How can a small binder grip a helical surface where oily side chains lie among charged ones? It has to cover the hydrophobic patches without burying charges that lack a partner. The target here is a Rho termination factor N-terminal domain-containing protein from Entotheonella, and the binder is a nanobody. All structures and outcomes come from computational predictions of the interface, not from measurement.

Target sequence: MDLSELQRLTVVKLREEALKHQSITGVNGMNKEQLIEALAPVFGIDLEAETRAIKERLAESKGVLKKEIAKLKGERNAALEDHDQDGFDQARKEIKRRKRRLRHMLKAGTV

Starting nanobody: QVQLQESGGGLVQAGESLRLSCAASGGTDSLQRMGWFRQAPGKEREFVASILVGLGETYAMDFVKGRFTISRDNSKNTLYLQMNSLKPEDTAVYYCAAIKKLSLFLSESTADYWGQGTQVTVSS

Predicted structure:
């Protein structure tokens, strides 16, 4: 059973699973998060590795967004040089959209 | 502070569809996960589905898989739950929830913000 499968179980099902393992105590007082944290080692799930994997995917997505912003800035500057108002406005709008998304990802990567 | 406001609930017949909305305001750029919970009469509030905001990855409980779809419109800061093929057992108050901290879960204990809920009633 993997982390995605555990997350799909109800609290009732998680408690039933936890009660099968004598190493897990206080099951009836646990919430869903506590139950998953207790069951993770039973199924060989490394929760720290799962968190690192999310952070790595965010970092990769940040890199892609930064490259897109750089390309759009070149397009904006070219439109300005060509007196292309529509191209300038569109590029600026697209830059703003990517910068907003990048800001979300930067906050996700900091504590 | 972040404020969440649900809408779109109502009374429908079994087999029909509803779309719930959750409008988020006040510092929404810091939200890492958003999702939906529901509470049927006499039951505990239960997780339905969530989305990891930065990556768009979604999770949904098996009891709604294939019928409910979670999505988010970044330009409107609005979370949606499209509910198709509704059954009487889907009758509940539906709550929008969000968390600021990067976490593996959106759960009752991890959620930082909650909406006030919207009633969905499905008659047979």
């Amino acid at each position: 059973m993997d982390l995605s499968e555990l997350q799909r179980l109800t609290v009732v099902k998680l408690r039933e699973e936890a009660l099968k393992h004598q190493s897990i105590t206080g099951v009836n007082g646990m919430n869903k998060e506590q139950l998953i944290e207790a069951l993770a080692p039973v199924f060989g799930i490394d929760l720290e590795a799962e968190t690192r994997a999310i952070k790595e995917r965010l970092a990769e997505s940040k890199g892609v967004l930064k490259k897109e912003i750089a390309k759009l800035k070149g397009e904006r500057n070219a439109a300005l040089e060509d007196h292309d108002q529509d191209g300038f406005d569109q590029a600026r709008k697209e830059i703003k959209r990517r910068k907003r998304r990048l800001r979300h990802m930067l906050k996700a990567g900091t504590v | 502070q972040v404020q969440l406001q649900e809408s779109g609930g109502g009374l429908v017949q079994a087999g029909e569809s509803l779309r719930l909305s959750c409008a988020a305001s006040g510092g929404t750029d810091s939200l890492q996960r958003m999702g939906w919970f529901r509470q049927a009469p006499g039951k505990e509030r239960e997780f339905v589905a969530s989305i990891l905001v930065g990556l768009g990855e979604t999770y949904a409980m098996d009891f709604v898989k294939g019928r409910f779809t979670i999505s988010r419109d970044n330009s409107k800061n609005t979370l949606y739950l499209q509910m198709n093929s509704l059954k009487p057992e889907d009758t509940a108050v539906y709550y929008c929830a969000a968390i600021k901290k990067l976490s593996l879960f959106l759960s009752e204990s991890t959620a930082d913000y909650w909406g006030q809920g919207t009633q969905v009633t499905v008659s047979s």

Numbering runs sequentially along each chain, without an antibody scheme. Every swap is made in the nanobody, on the best design so far.

## Candidate 1

What happens with L to R at position 31 and L to Y at position 102? In CDR1, L31 grazes target H104; in CDR3, L102 rests against target I54, K55 and L58.

Result: The candidate underperforms badly in silico, with no reliable binding arrangement. Tyrosine may crowd that patch, or arginine may meet repulsion from the basic target surface.

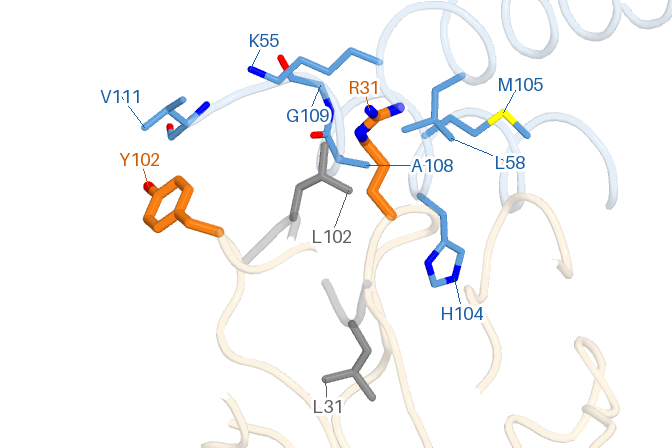
L to Y at 102 and L to R at 31, overlaid on the earlier pose near target K55, L58 and H104, with old side chains gray, new ones orange and target residues blue. Throughout, dashed lines are the polar contacts of just the one model drawn; the text counts only contacts that most of the models share.

## Candidate 2

How do L to I at position 55, L to R at position 104 and S to I at position 109 fare? L55, in CDR2, touches target R57 and L58. L104 contacts target L3, L47, E50 and T51, and its backbone hydrogen-bonds to Q7. S109 hydrogen-bonds to target N31 and E33.

Result: Predicted binding weakens sharply, leaving no trustworthy pose. Putting charge in a partly oily site and removing a hydroxyl could both hurt.

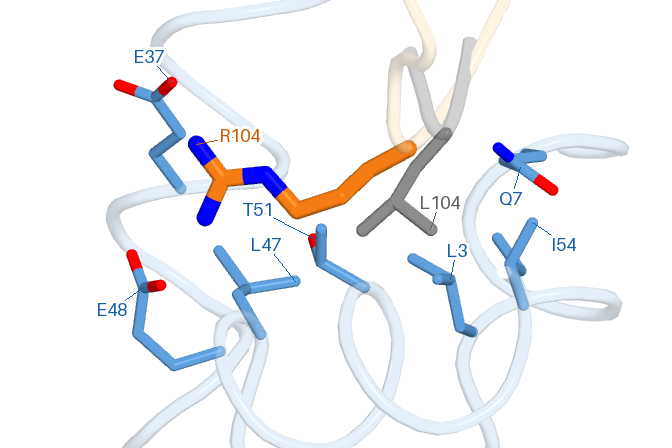
L to R at 104, among target L3, Q7, L47 and T51.

## Candidate 3

What about D to Y at position 29, S to Q at position 30 and V to N at position 53? D29's backbone hydrogen-bonds to target H104. S30 and V53 brush that histidine, and S30 also skims target K107.

Result: This set greatly underperforms in silico and cannot be placed with confidence. Losing an acid beside basic target residues may contribute.

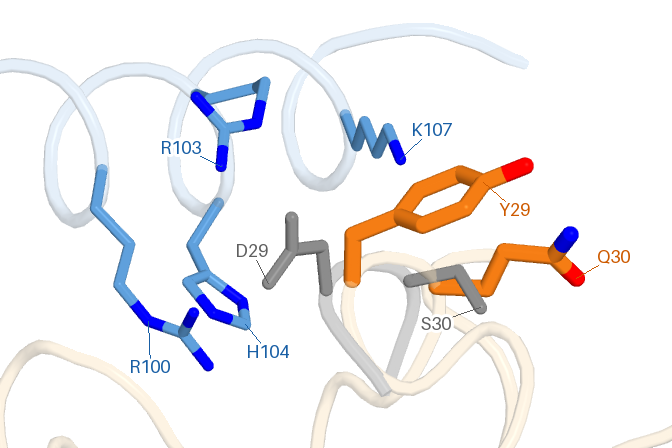
D to Y at 29 and S to Q at 30, overlaid on the earlier pose near target H104 and K107.

## Candidate 4

What follows from E to Y at position 57 and L to I at position 104? E57 forms a salt bridge with target R57, while L104 lies by target L3 and L47.

Result: Binding is predicted to be much weaker, and the pose is uncertain. Tyrosine cannot keep the salt bridge, and isoleucine's branch near the backbone may fit poorly.

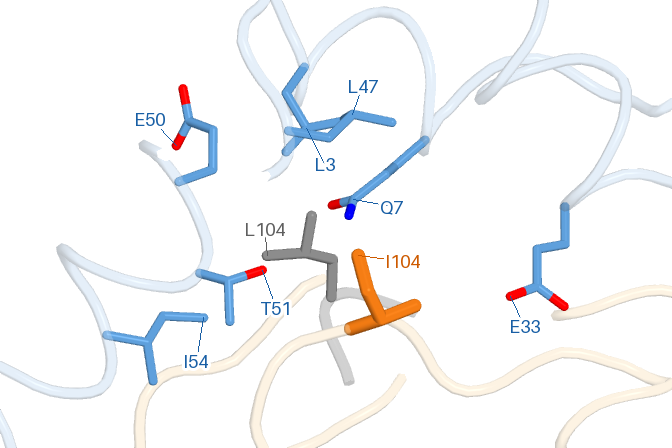
L to I at 104, overlaid on the earlier pose near target L3, L47 and T51.

## Candidate 5

How does the interface take L to S at position 55, Y to L at position 59 and S to T at position 107? L55 covers target R57 and L58; Y59 just reaches target Q7, and S107 target E33.

Result: The candidate falls far behind in silico, without a dependable pose. Serine's loss of hydrophobic surface at 55 is one plausible cause.

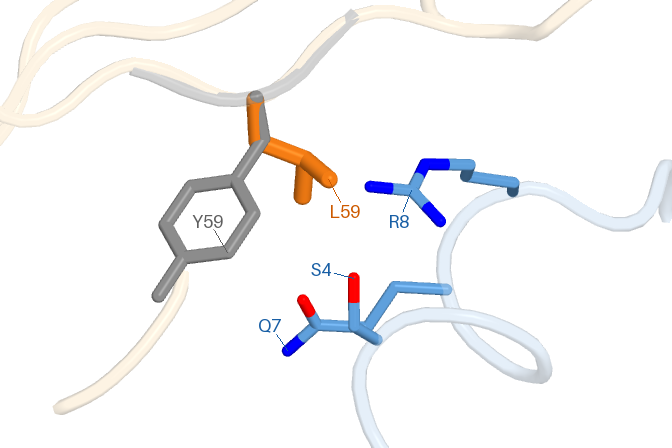
Y to L at 59, overlaid on the earlier pose beside target S4, Q7 and R8.

## Candidate 6

What comes of G to V at position 54, E to S at position 57 and L to F at position 102? G54 sits lightly against target L58, R101 and M105. E57 pairs with target R57, and L102 meets target I54, K55 and L58.

Result: The swaps are predicted to weaken binding severely, and no convincing complex emerges. Removing the acid and adding a ring at 102 each echo earlier losses.

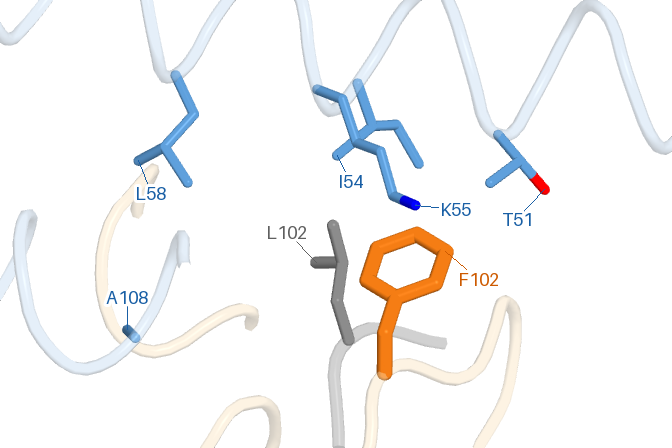
L to F at 102, near target I54, K55 and L58.

## Candidate 7

What do Y to H at position 59 and L to Y at position 104 do? Y59 grazes target Q7, and L104 contacts target L3, L47, E50 and T51.

Result: Performance in silico is about level, so the starting design stays. H59 lies against target Q7 and R8 and hydrogen-bonds to Q7's backbone. Y104 keeps target L3, L47 and the bond to Q7, but loses E50 and T51. Gains and losses may cancel.

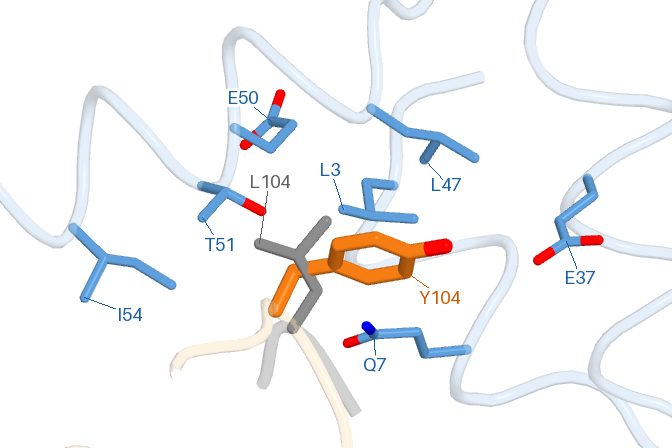
L to Y at 104, among target L3, Q7 and L47.

## Candidate 8

How do D to T at position 29 and S to I at position 109 compare? D29's backbone bonds to target H104, and S109 to target N31 and E33.

Result: The pair underperforms heavily in silico, yielding no reliable pose. Isoleucine cannot replace serine's side-chain hydrogen bonds, though the missing acid could matter too.

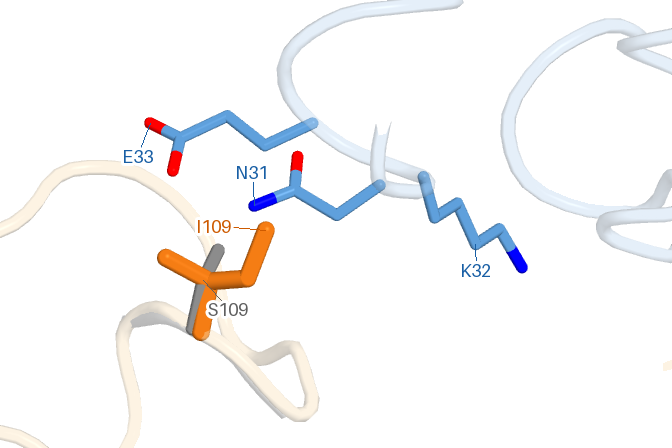
S to I at 109, overlaid on the earlier pose by target N31, K32 and E33.

## Candidate 9

What happens with L to M at position 55, L to Y at position 102 and L to K at position 104? Together these leucines cover a target helix from L47 to L58.

Result: Predicted binding drops steeply, and the placement is unresolved. Lysine's charge and tyrosine's bulk may disrupt this hydrophobic contact.

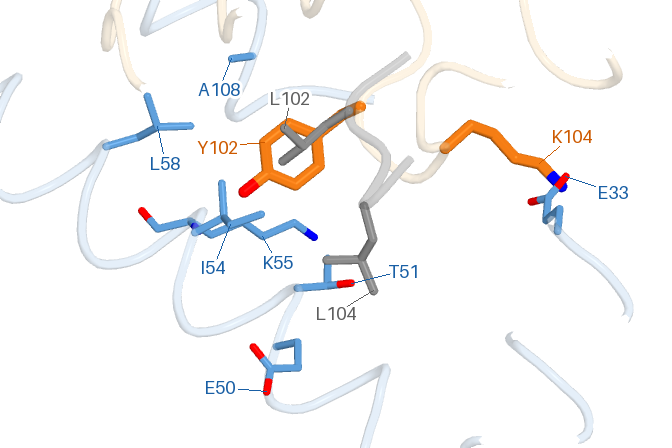
L to K at 104 and L to Y at 102, overlaid on the earlier pose near target E50, I54 and L58.

## Candidate 10

What about F to M at position 105 and S to Y at position 107? F105 contacts target Q7, E33 and I36, while S107 only brushes E33.

Result: This candidate outperforms in silico and becomes the best design so far. Binder M105 keeps target Q7 and I36, and Y107 spreads across target K32, E33 and I36, although S109 loses its bond to target N31. The ring may cover surface that serine cannot reach, with flexible methionine making room.

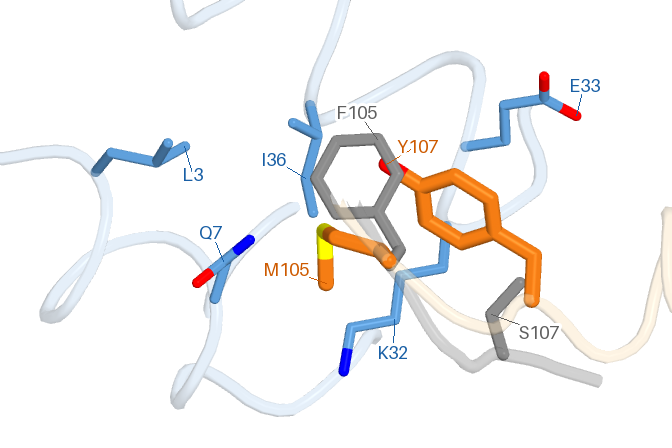
F to M at 105 and S to Y at 107, near target Q7, K32, E33 and I36.

## Candidate 11

How do G to L at position 54, E to D at position 57 and L to I at position 102 fare? G54 skims target L58 and M105, E57 pairs with target R57, and L102 touches target I54, K55 and L58.

Result: The trio is predicted to strengthen binding and is carried forward. Binder L54 nestles against target L58, R101, H104 and M105, its backbone bonding to R101. D57 keeps the salt bridge, and I102 adds target A108. Filling the space beside glycine probably helps, but no swap is tested alone.

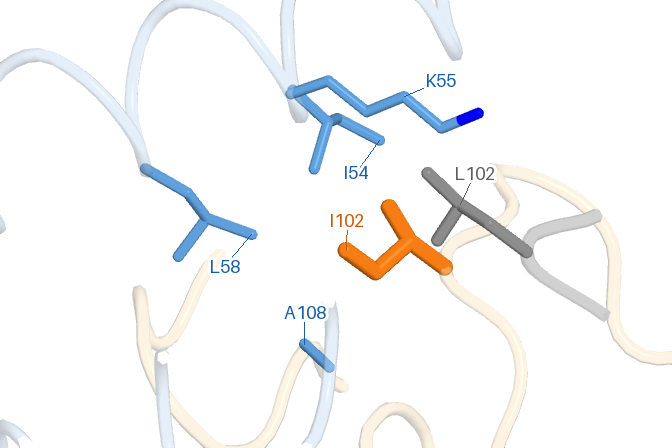
L to I at 102, against target I54, K55, L58 and A108.

## Candidate 12

What follows from L to H at position 54 and Y to R at position 107? L54 contacts target L58, R101, H104 and M105. Y107 now touches target E33 and E37, hydrogen-bonding to the latter.

Result: The candidate underperforms by a wide margin in silico. Binder H54 retains only target L58 and M105, and R107 only target E33. Both replacements appear to cover their sites less fully.

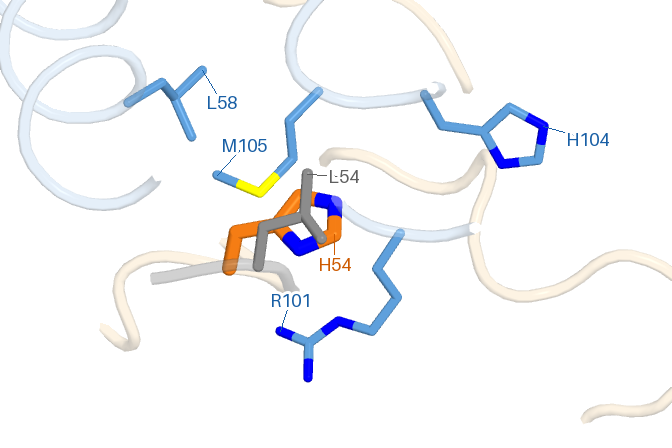
L to H at 54, near target L58, R101, H104 and M105.

## Candidate 13

What do I to M at position 102 and L to D at position 104 do? I102 meets target I54, K55, L58 and A108. L104 now rests on target E50, its backbone bonded to target T51.

Result: Much weaker binding is predicted, with no credible pose. Aspartate beside target E50 may be repelled, and methionine may fit less snugly than isoleucine.

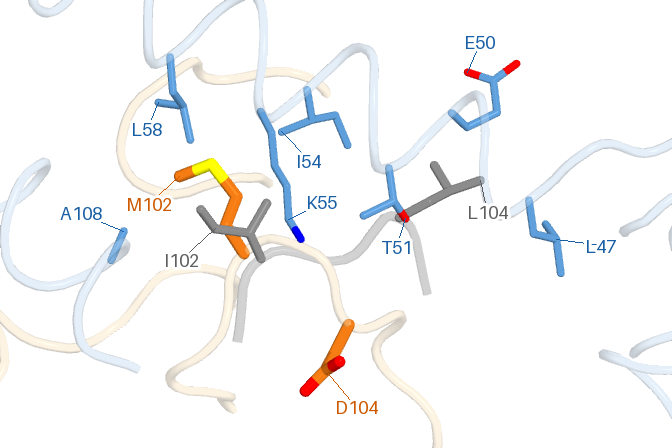
I to M at 102 and L to D at 104, overlaid on the earlier pose near target E50, I54 and L58.

## Candidate 14

How about Q to A at position 32 and L to M at position 104? Q32 leans on target A108, and L104 contacts target E50 and T51.

Result: The pair outperforms in silico and is kept. A32 scarcely reaches target A108, while M104 preserves leucine's contacts. Elsewhere, binder D29 and S30 gain contact with target H104 and K107 respectively, and binder K100 forms a backbone hydrogen bond with target G109. The swapped residues' own contacts do not explain the gain; the loops may settle closer.

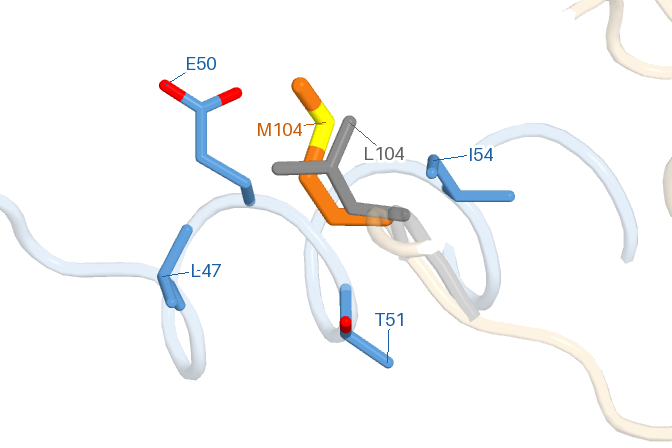
L to M at 104, near target L47, E50, T51 and I54.

## Candidate 15

What comes of D to L at position 29, S to Q at position 30 and D to E at position 57? D29 now contacts target H104 and forms a salt bridge with target K107, which S30 also touches. D57 pairs with target R57.

Result: These swaps are predicted to weaken binding greatly, leaving the pose in doubt. Glutamate at 57 works in earlier models, so the CDR1 changes are likelier causes.

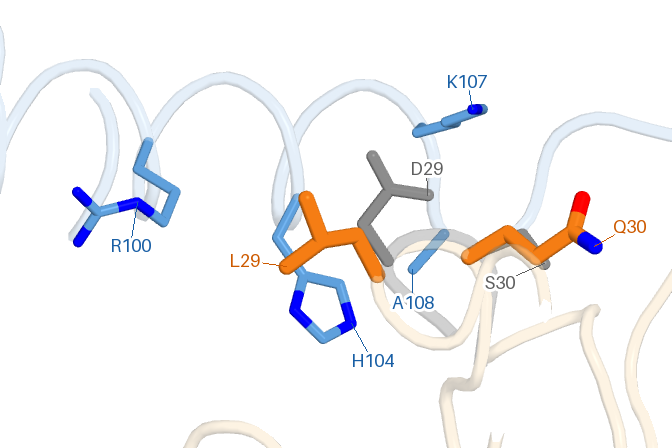
D to L at 29 and S to Q at 30, overlaid on the earlier pose by target H104 and K107.

## Candidate 16

What happens with M to I at position 104, M to W at position 105 and Y to R at position 107? M104 contacts target E50 and T51; binder M105 touches target L3, Q7 and L47; Y107 covers target E33, I36 and E37.

Result: The candidate underperforms markedly in silico. I104 shifts toward target L3, Q7 and L47, while W105 contacts only target I36. R107 gains a salt bridge with target E37 but loses I36. The new charge pair apparently cannot offset the rearranged packing.

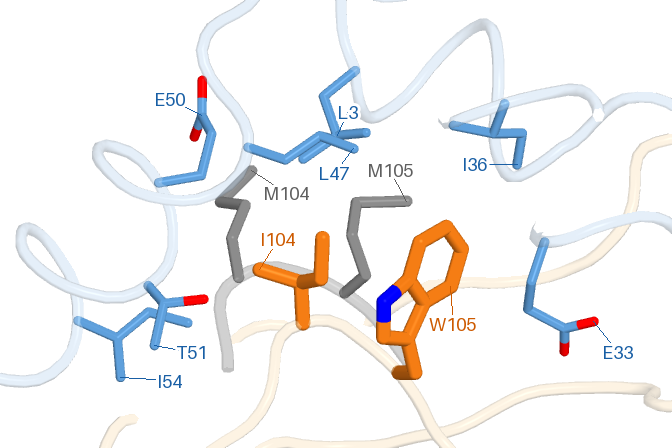
M to I at 104 and M to W at 105, near target L3, I36, L47 and E50.

## What does this target want?

The overall best is candidate 14, which also carries the swaps from candidates 10 and 11. It far outperforms the start in silico, with a confidently modelled interface.

Final nanobody: QVQLQESGGGLVQAGESLRLSCAASGGTDSLARMGWFRQAPGKEREFVASILVLLGDTYAMDFVKGRFTISRDNSKNTLYLQMNSLKPEDTAVYYCAAIKKISMMLYESTADYWGQGTQVTVSS

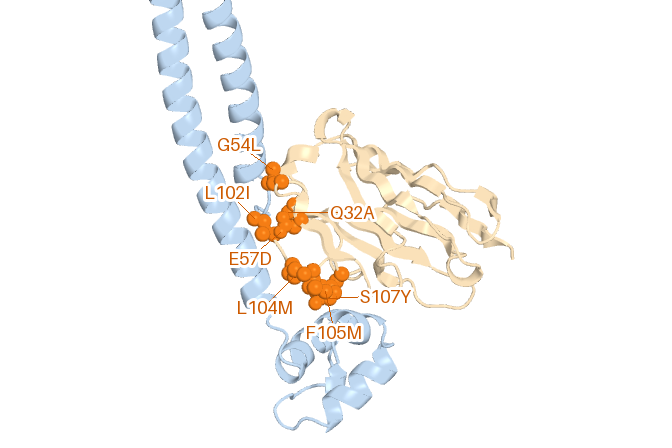
The final complex, with the target pale blue, the binder pale orange and side chains that differ from the start as orange spheres.

Because swaps come in groups, preferences at single positions remain inferences. The predictions favor aliphatic side chains around target I54 and L58: leucine at binder positions 54 and 55, and isoleucine at 102. In CDR3 they also favor methionine at 104 and 105, tyrosine at 107 across target E33, I36 and E37, and serine at 109 bonding to E33. Acids at binder positions 29 and 57 pair with target K107 and R57. Binder Y59 and framework residues 61 to 63 cover the target's first helix, and alanine suffices at binder position 32.

The predictions argue against removing either acid, replacing L55, or placing aromatic rings at 102, charge or isoleucine at 104, arginine at 107 or isoleucine at 109. Overall, they favor closely fitted, uncharged side chains over the oily patches, flanked by acids that meet the target's basic residues.